Fitting a nanobody to a cysteine hydrolase family protein

This site mixes oily and charged chemistry. Prolines, leucines and tyrosines lie among acidic residues, threonines and an arginine, spread over loops and helices. A binder has to cover the nonpolar patches without stranding the polar groups beside them.

The target is a cysteine hydrolase family protein from Actinomycetes, possibly a single domain of it: MGYRIDGIDPRCAALLVIDMQNDFLLEGAPLEVAQGRAMMPVVNGAIAAARASGMPVLFTRHAHNRDGTDMGMFARIYPAVAERTALIDGTPGTELYADLDRSPEEPVLAKTRYSAFHGTDLRDRLAGVRTLVLCGVTTEDCVQATARDAMFLDFEVLVLSDAAATYDHPDAGQGGMSADEVHAATLVVLAQSTADVRTAEEFARLCGGVVGEPVVLGE

The starting binder is a 121-residue nanobody: QVQLVESGGGLVQAGGSLRLSCAASGFTISSYVIWWYRQAPGKEREWVAAILVAEDKTWYADSVKGRFTISRDNAKNTVYLQMNSLKPEDTAVYYCNVNIKEGGPFATPYWGQGTQVTVSA

Folding the sequences together gives this model.
Amino acid sequence: MGYRIDGIDPRCAALLVIDMQNDFLLEGAPLEVAQGRAMMPVVNGAIAAARASGMPVLFTRHAHNRDGTDMGMFARIYPAVAERTALIDGTPGTELYADLDRSPEEPVLAKTRYSAFHGTDLRDRLAGVRTLVLCGVTTEDCVQATARDAMFLDFEVLVLSDAAATYDHPDAGQGGMSADEVHAATLVVLAQSTADVRTAEEFARLCGGVVGEPVVLGE
Amino acid sequence: QVQLVESGGGLVQAGGSLRLSCAASGFTISSYVIWWYRQAPGKEREWVAAILVAEDKTWYADSVKGRFTISRDNAKNTVYLQMNSLKPEDTAVYYCNVNIKEGGPFATPYWGQGTQVTVSA
Repeated sequence: MGYRIDGIDPRCAALLVIDMQNDFLLEGAPLEVAQGRAMMPVVNGAIAAARASGMPVLFTRHAHNRDGTDMGMFARIYPAVAERTALIDGTPGTELYADLDRSPEEPVLAKTRYSAFHGTDLRDRLAGVRTLVLCGVTTEDCVQATARDAMFLDFEVLVLSDAAATYDHPDAGQGGMSADEVHAATLVVLAQSTADVRTAEEFARLCGGVVGEPVVLGE
Repeated sequence: QVQLVESGGGLVQAGGSLRLSCAASGFTISSYVIWWYRQAPGKEREWVAAILVAEDKTWYADSVKGRFTISRDNAKNTVYLQMNSLKPEDTAVYYCNVNIKEGGPFATPYWGQGTQVTVSA
């Protein structure tokens, strides 16, 4: 049961496209999410729908300093980050994937942790925003952490189920899960307690429905 | 076992040229991004150039763009870095790198031992 968003007012909403970068999306990338590459048309469709309704679109990029001083525990979890061969500012790995439909006017927020709110000015950039729409990679890390923080800050949160993706999780002592299983389980948890979970097509319809809604009362 | 071996370094006068080789074994370069990095004494390792072999797509750091060219020979399983118009600032140990998944969800970085390039003023 979770909550449902009845409609989206694009004037008070934003689409956040999370970490659609070469180090996650190139074939053979050190942190490759193949399903993230495969879903590119769906992500671009969501971007197009947001623009058509007048909704601002923001992007994030995960990027650590060239000297590695801002990695924290990521240096203990991700060998390529520890060795500065992945997610290092100034390399092509941190650039957004070429097929991602970003306009130069749409801001790109650099972050060093999973949540786009952690250690960034995202909350300030979202002043006046009531509804935050999330897509990108990975479902269980950056997307989920950002969804949780947004809900804690009292945003209405919408996660786009077919515009988020992850990778296979091998057995680390608790059993393994395929990318599809991790994705589905994460969305189940989010839908119960944190966010409305919809497809990009449903999102587009929610934006279209709001365009004609009356402004209530005094303004 | 995955191994990378750099060669072709040496001493050269400013304005000169060198060609570095990165010979790979234990994997096929055509399935990966191959990177060149360099490290000058007392400085952090920095990225120089990269090639996504499958798409023949290349990237260069601003400091070397127009002077360095990365290329590959799939039959020899080797990547090259042609360095022209060398400057004293290019003096460093040059390393090649590949990141390969081997049973975990994340790739393991592999490095060669490096080859010294010294550009005299």

All structures and binding changes here come from a computer model's assessment of predicted interfaces, not from measurement. Numbering runs sequentially along each chain, without an antibody scheme. Every swap is in the binder, whose three variable loops are CDR1, CDR2 and CDR3. Each mutant is built on the best design so far, initially the starting nanobody, and compared with it.

Q: Would the CDR3 mutant G104→F, T108→N bind better or worse than the best design so far?

A: Neither; predicted binding is about the same, so the swaps are dropped. G104 only grazes target P170, whereas the phenylalanine reaches target A172, but binder P105 loses its contact with P170. Position 108 skims target P79 with either side chain. Gain and loss may cancel.

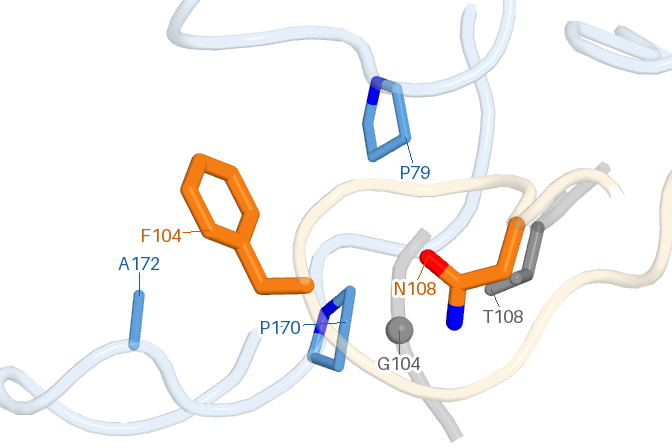
G104→F and T108→N near target P79, P170 and A172, with old side chains gray, new ones orange and target residues blue. Each close-up shows one of several predicted models, with close polar atoms joined by dashes; the text counts only contacts that most of the models share.

Q: Would the CDR3 mutant N99→Q, F106→W outcompete the best design so far?

A: No, it is predicted to lose badly. Like N99, the glutamine lies against target P30 and hydrogen-bonds to T85, and it adds a bond to that threonine's backbone. The tryptophan keeps the phenylalanine's target partners, L31, Y78 and Y167. Binder N97 loses contact with target T85, but the contacts hardly explain so large a drop.

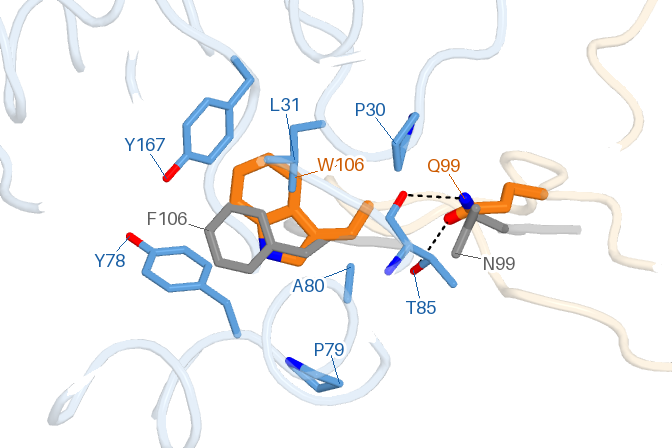
F106→W and N99→Q with target P30, L31, Y78, T85 and Y167.

Q: Would the CDR3 mutant N99→F, P105→I bind less or more avidly?

A: Far less avidly, by prediction. The model cannot place this mutant reliably. Phenylalanine cannot make N99's side-chain hydrogen bond to target T85, and isoleucine replaces the proline ring that rests on target Y167 and P170. Either could be responsible.

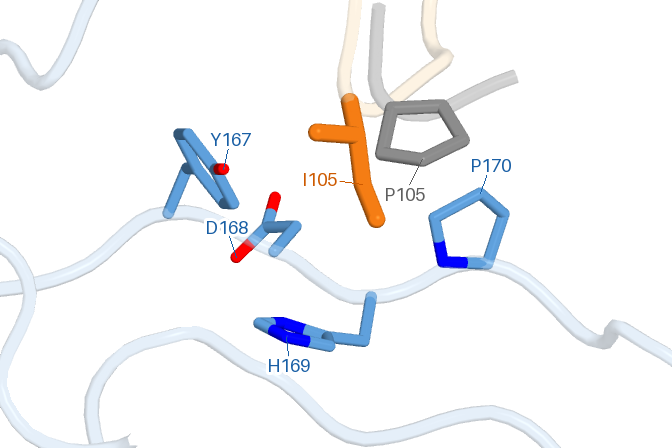
P105→I beside target Y167, D168, H169 and P170.

Q: Is W59→Y in CDR2, with F106→L in CDR3, a gain-of-affinity pair?

A: No, it reduces predicted affinity. W59 spans target L26 and P92, while tyrosine reaches only P92. Leucine gives up F106's contacts and merely brushes target I77 and P79. Binder L52, V53 and K101 pick up contacts, but the salt bridge from binder E44 to target R84 goes. The smaller side chains probably cover the nonpolar patches less well.

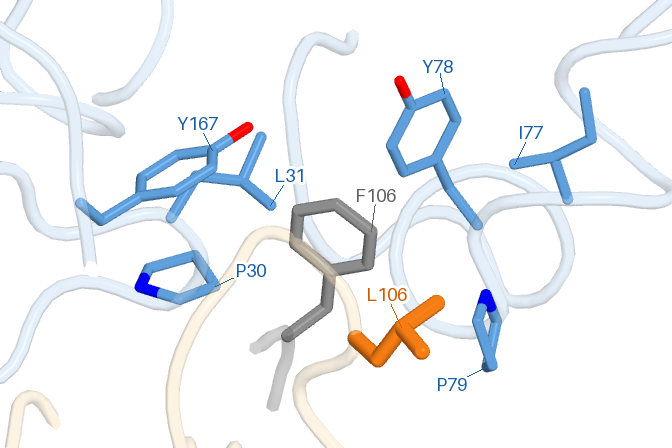
F106→L among target L31, I77, Y78, P79 and Y167.

Q: Would F106→Y alone bind better or worse than the best design so far?

A: Neither; the two are expected to bind about equally, and F106 stays. Tyrosine keeps target Y78 and trades L31 and Y167 for I77. This hydrophobic patch seems to accept a similar ring in a somewhat different position.

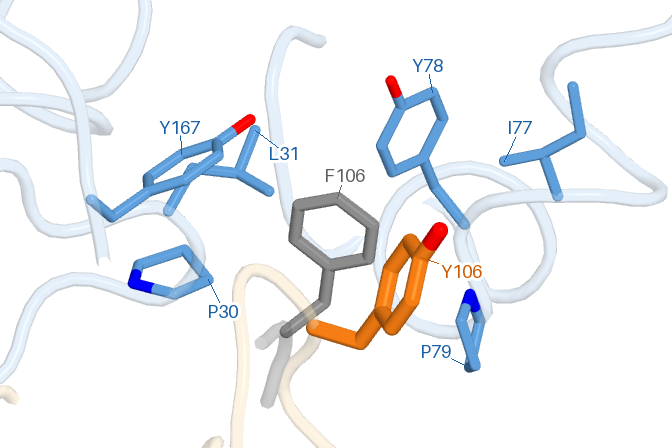
F106→Y among target L31, I77, Y78, P79 and Y167.

Q: Would the CDR3 mutant N99→D, P109→L outcompete the best design so far?

A: No, the model puts it far behind. Aspartate still touches target P30 and bonds to T85, and leucine meets the same helical target residues as proline: P79, A80 and E83. However, the binder shifts. Its framework Y37 loses target R84 and T85, and its E44 loses the salt bridge. A swap can preserve its local contacts while others disappear.

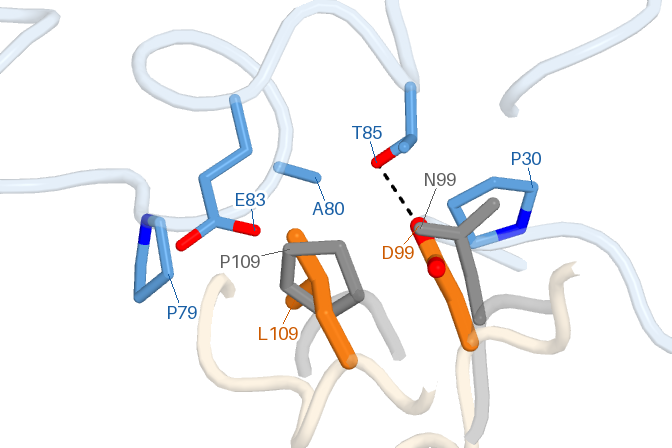
P109→L and N99→D with target P30, P79, A80, E83 and T85.

Q: Would V33→Y in CDR1, with P109→M in CDR3, bind less or more avidly?

A: Much less avidly in the prediction, which finds no trustworthy bound arrangement. V33 sits just within reach of target E27, and P109 lies against the target helix. A bulky tyrosine might crowd the interface, or methionine might loosen CDR3; this pair cannot tell us which.

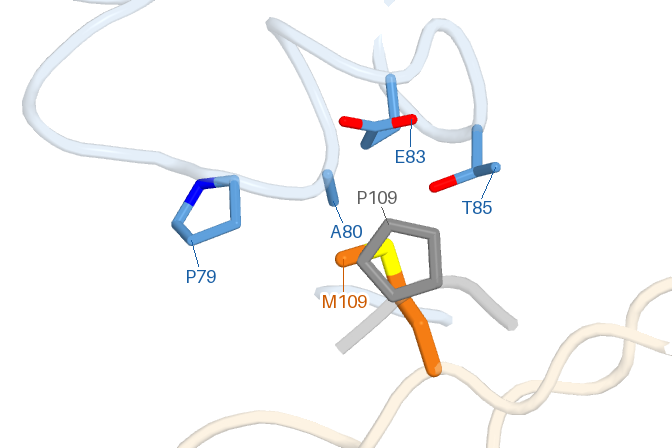
P109→M near target P79, A80, E83 and T85.

Q: Is P105→L in CDR3 a gain-of-affinity swap?

A: No, computed affinity falls sharply, and the binder's placement becomes uncertain. This time a single swap is responsible. Leucine is nonpolar too, so oiliness alone seems insufficient against target Y167 and P170. Proline's compact shape or its restraint on the backbone probably matters, which also fits the isoleucine mutant.

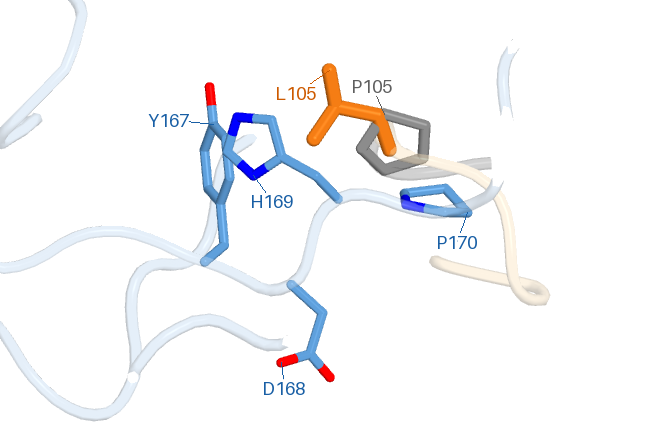
P105→L beside target Y167, D168, H169 and P170.

Q: Would D56→G in CDR2, with A107→G in CDR3, bind better or worse than the best design so far?

A: Better, the model predicts, and both swaps are carried forward. Position 56 has no lasting target contact before or after. G107 loses alanine's nonpolar contact with target P30 but keeps the backbone-to-backbone hydrogen bond to it. The contacts do not explain the gain. Glycine may ease the loop's fit, or shedding a negative charge may help near an acidic site.

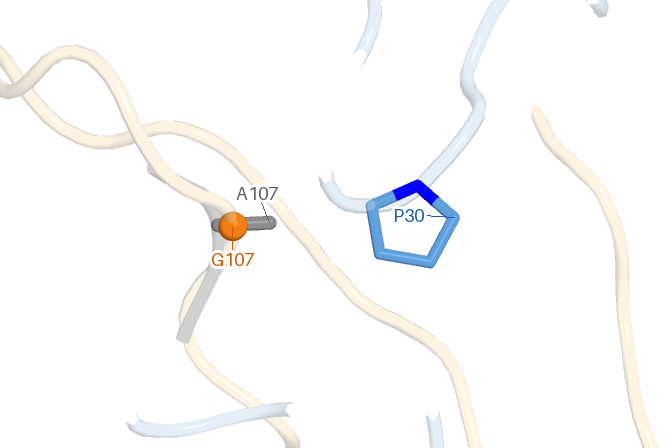
A107→G next to target P30.

Q: Would A50→M in CDR2, with N99→Q in CDR3, outcompete the best design so far?

A: No, it is expected to lose heavily, and no dependable complex emerges. A50 lightly touches target P92, where a long methionine may not fit. Glutamine lengthens the side chain that bonds to target T85. Every mutant replacing N99 has fared badly, though always with a second swap.

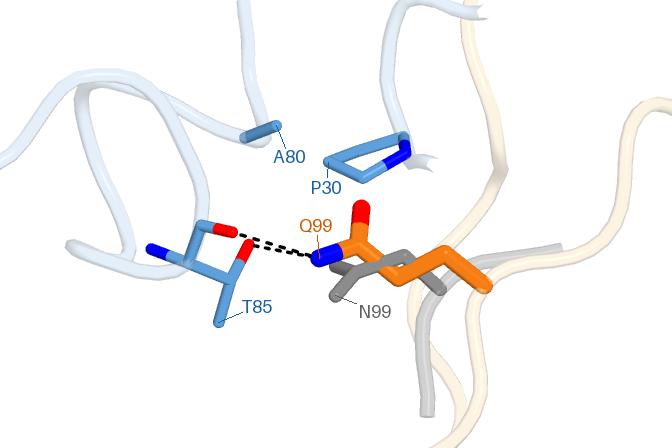
N99→Q near target P30, A80 and T85.

Q: Would the CDR3 mutant F106→W, G107→T bind less or more avidly?

A: Far less avidly, according to the model. Tryptophan retains target Y78 and Y167 but loses L31. Threonine touches target P30 and bonds to its backbone, but glycine's backbone-to-backbone bond is gone. Two neighbors growing together may overfill this part of the site.

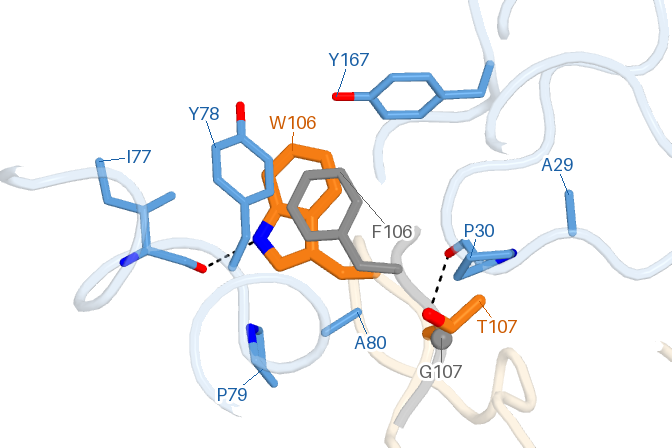
F106→W and G107→T with target P30, Y78, P79 and Y167.

Q: Is A54→S in CDR2 a gain-of-affinity swap?

A: Yes, predicted affinity improves, and S54 joins the best design so far. Alanine makes no stable target contact, while serine hydrogen-bonds to target E27. A small hydroxyl suits a carboxylate and adds little bulk, so the new bond is the likely cause.

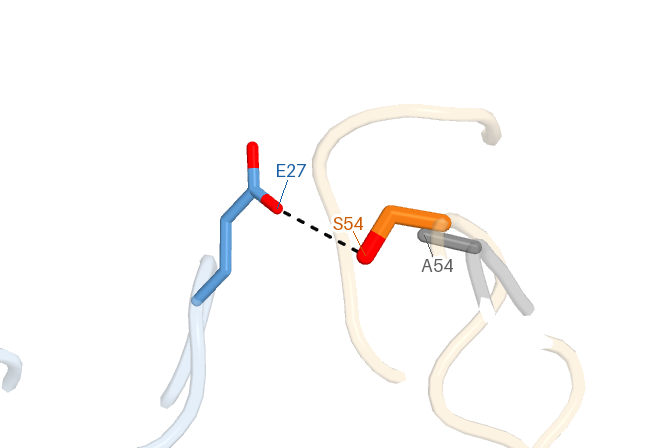
A54→S next to target E27.

Q: Would the CDR3 mutant F106→I, P109→E bind better or worse than the best design so far?

A: Much worse, by prediction, with no convincing placement on the target. Isoleucine removes the ring lying against target L31, Y78 and Y167. Glutamate puts a negative charge where proline meets target E83. Poor filling and repulsion are both plausible.

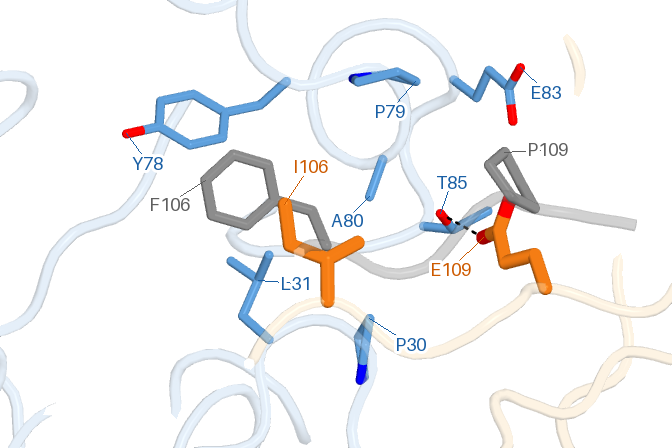
F106→I and P109→E with target L31, Y78, P79, A80 and E83.

Q: Would L52→M in CDR2, with P109→N in CDR3, outcompete the best design so far?

A: No, the model expects it to lose. Position 52 moves from target E27 to L26. Asparagine bonds to target E83 and T85 but abandons P79 and A80. Binder V33 and W35 gain contacts with target G28 and P30, respectively. Meanwhile, binder N99 and G107 lose their hydrogen bonds, and P105 loses target P170. The new bonds apparently fail to repay the disturbance to CDR3.

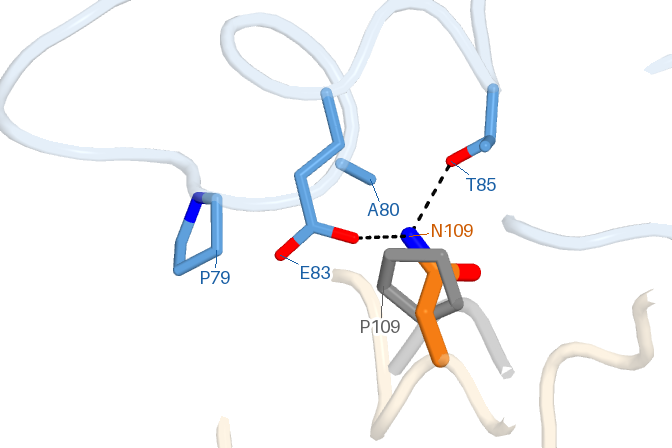
P109→N near target P79, A80, E83 and T85.

Q: Would G104→E in CDR3 bind less or more avidly?

A: About equally avidly in the model, so G104 stays. Glycine and glutamate both just skim target P170. Together with the earlier phenylalanine, this suggests a tolerant position at the edge of the interface.

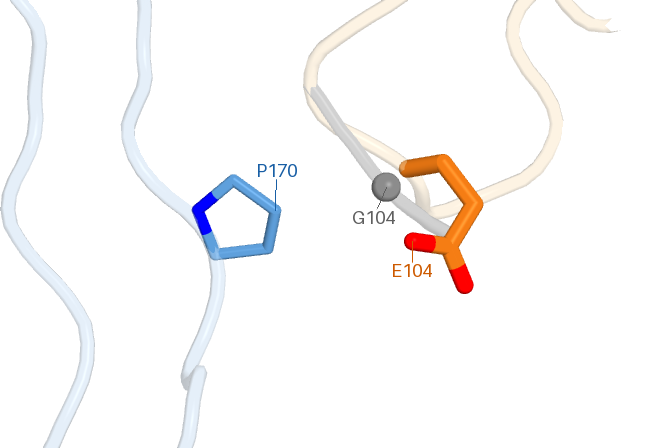
G104→E near target P170.

Q: Is S31→T with I34→M, both in CDR1, a gain-of-affinity pair?

A: Yes, modelled affinity improves, and both swaps are kept. S31 only brushes target E27 and G28, whereas threonine, with its extra methyl, settles against E27. Position 34 has no persistent target contact either way. The closer fit may explain the gain, though methionine could contribute indirectly.

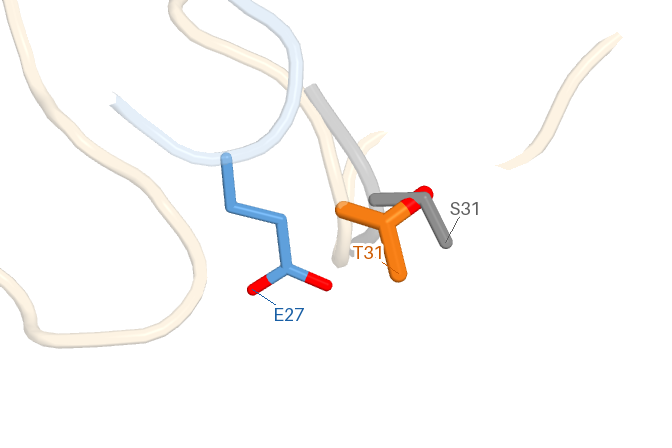
S31→T next to target E27.

The best design overall carries S31→T, I34→M, A54→S, D56→G and A107→G. It is predicted to bind far better than the starting nanobody, with a confidently modelled interface.

Its sequence is: QVQLVESGGGLVQAGGSLRLSCAASGFTISTYVMWWYRQAPGKEREWVAAILVSEGKTWYADSVKGRFTISRDNAKNTVYLQMNSLKPEDTAVYYCNVNIKEGGPFGTPYWGQGTQVTVSA

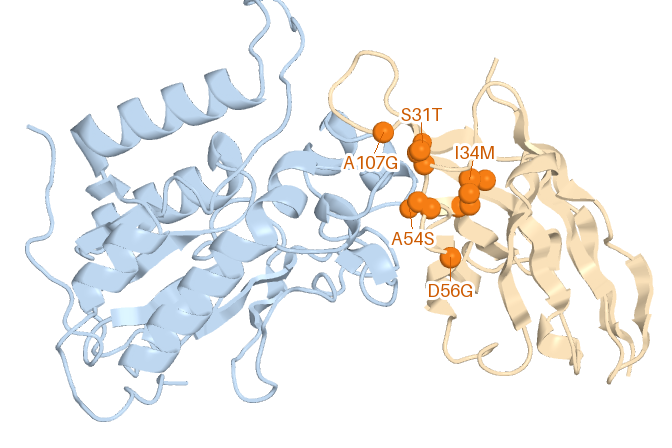
The whole final complex, with the target pale blue, the binder pale orange and the side chains that differ from the start as orange spheres.

What does this target want? The predictions favor a CDR3 that keeps its shape: proline at 105 against target Y167 and P170, phenylalanine or tyrosine at 106 against Y78, and glycine at 107 bonding to the backbone of P30. They also favor retaining binder N99 at target T85 and binder P109 against the helix, although those two are only tested in paired swaps.

Around that loop, binder W35, W47 and W59 cover target P92. Binder Y37, N97 and W111 gather at target T85, binder E44 pairs with target R84, and binder K101 bonds to the backbone of target E32. Of these, only W59 is varied. Near target E27, the predictions favor small hydroxyl-bearing residues: serine at 54 for a hydrogen bond and probably threonine at 31 for fit.

They argue against replacing P105 and, less directly, against tryptophan or aliphatic side chains at 106, added bulk at 107, and new contacts that cost the existing CDR3 hydrogen bonds or the salt bridge.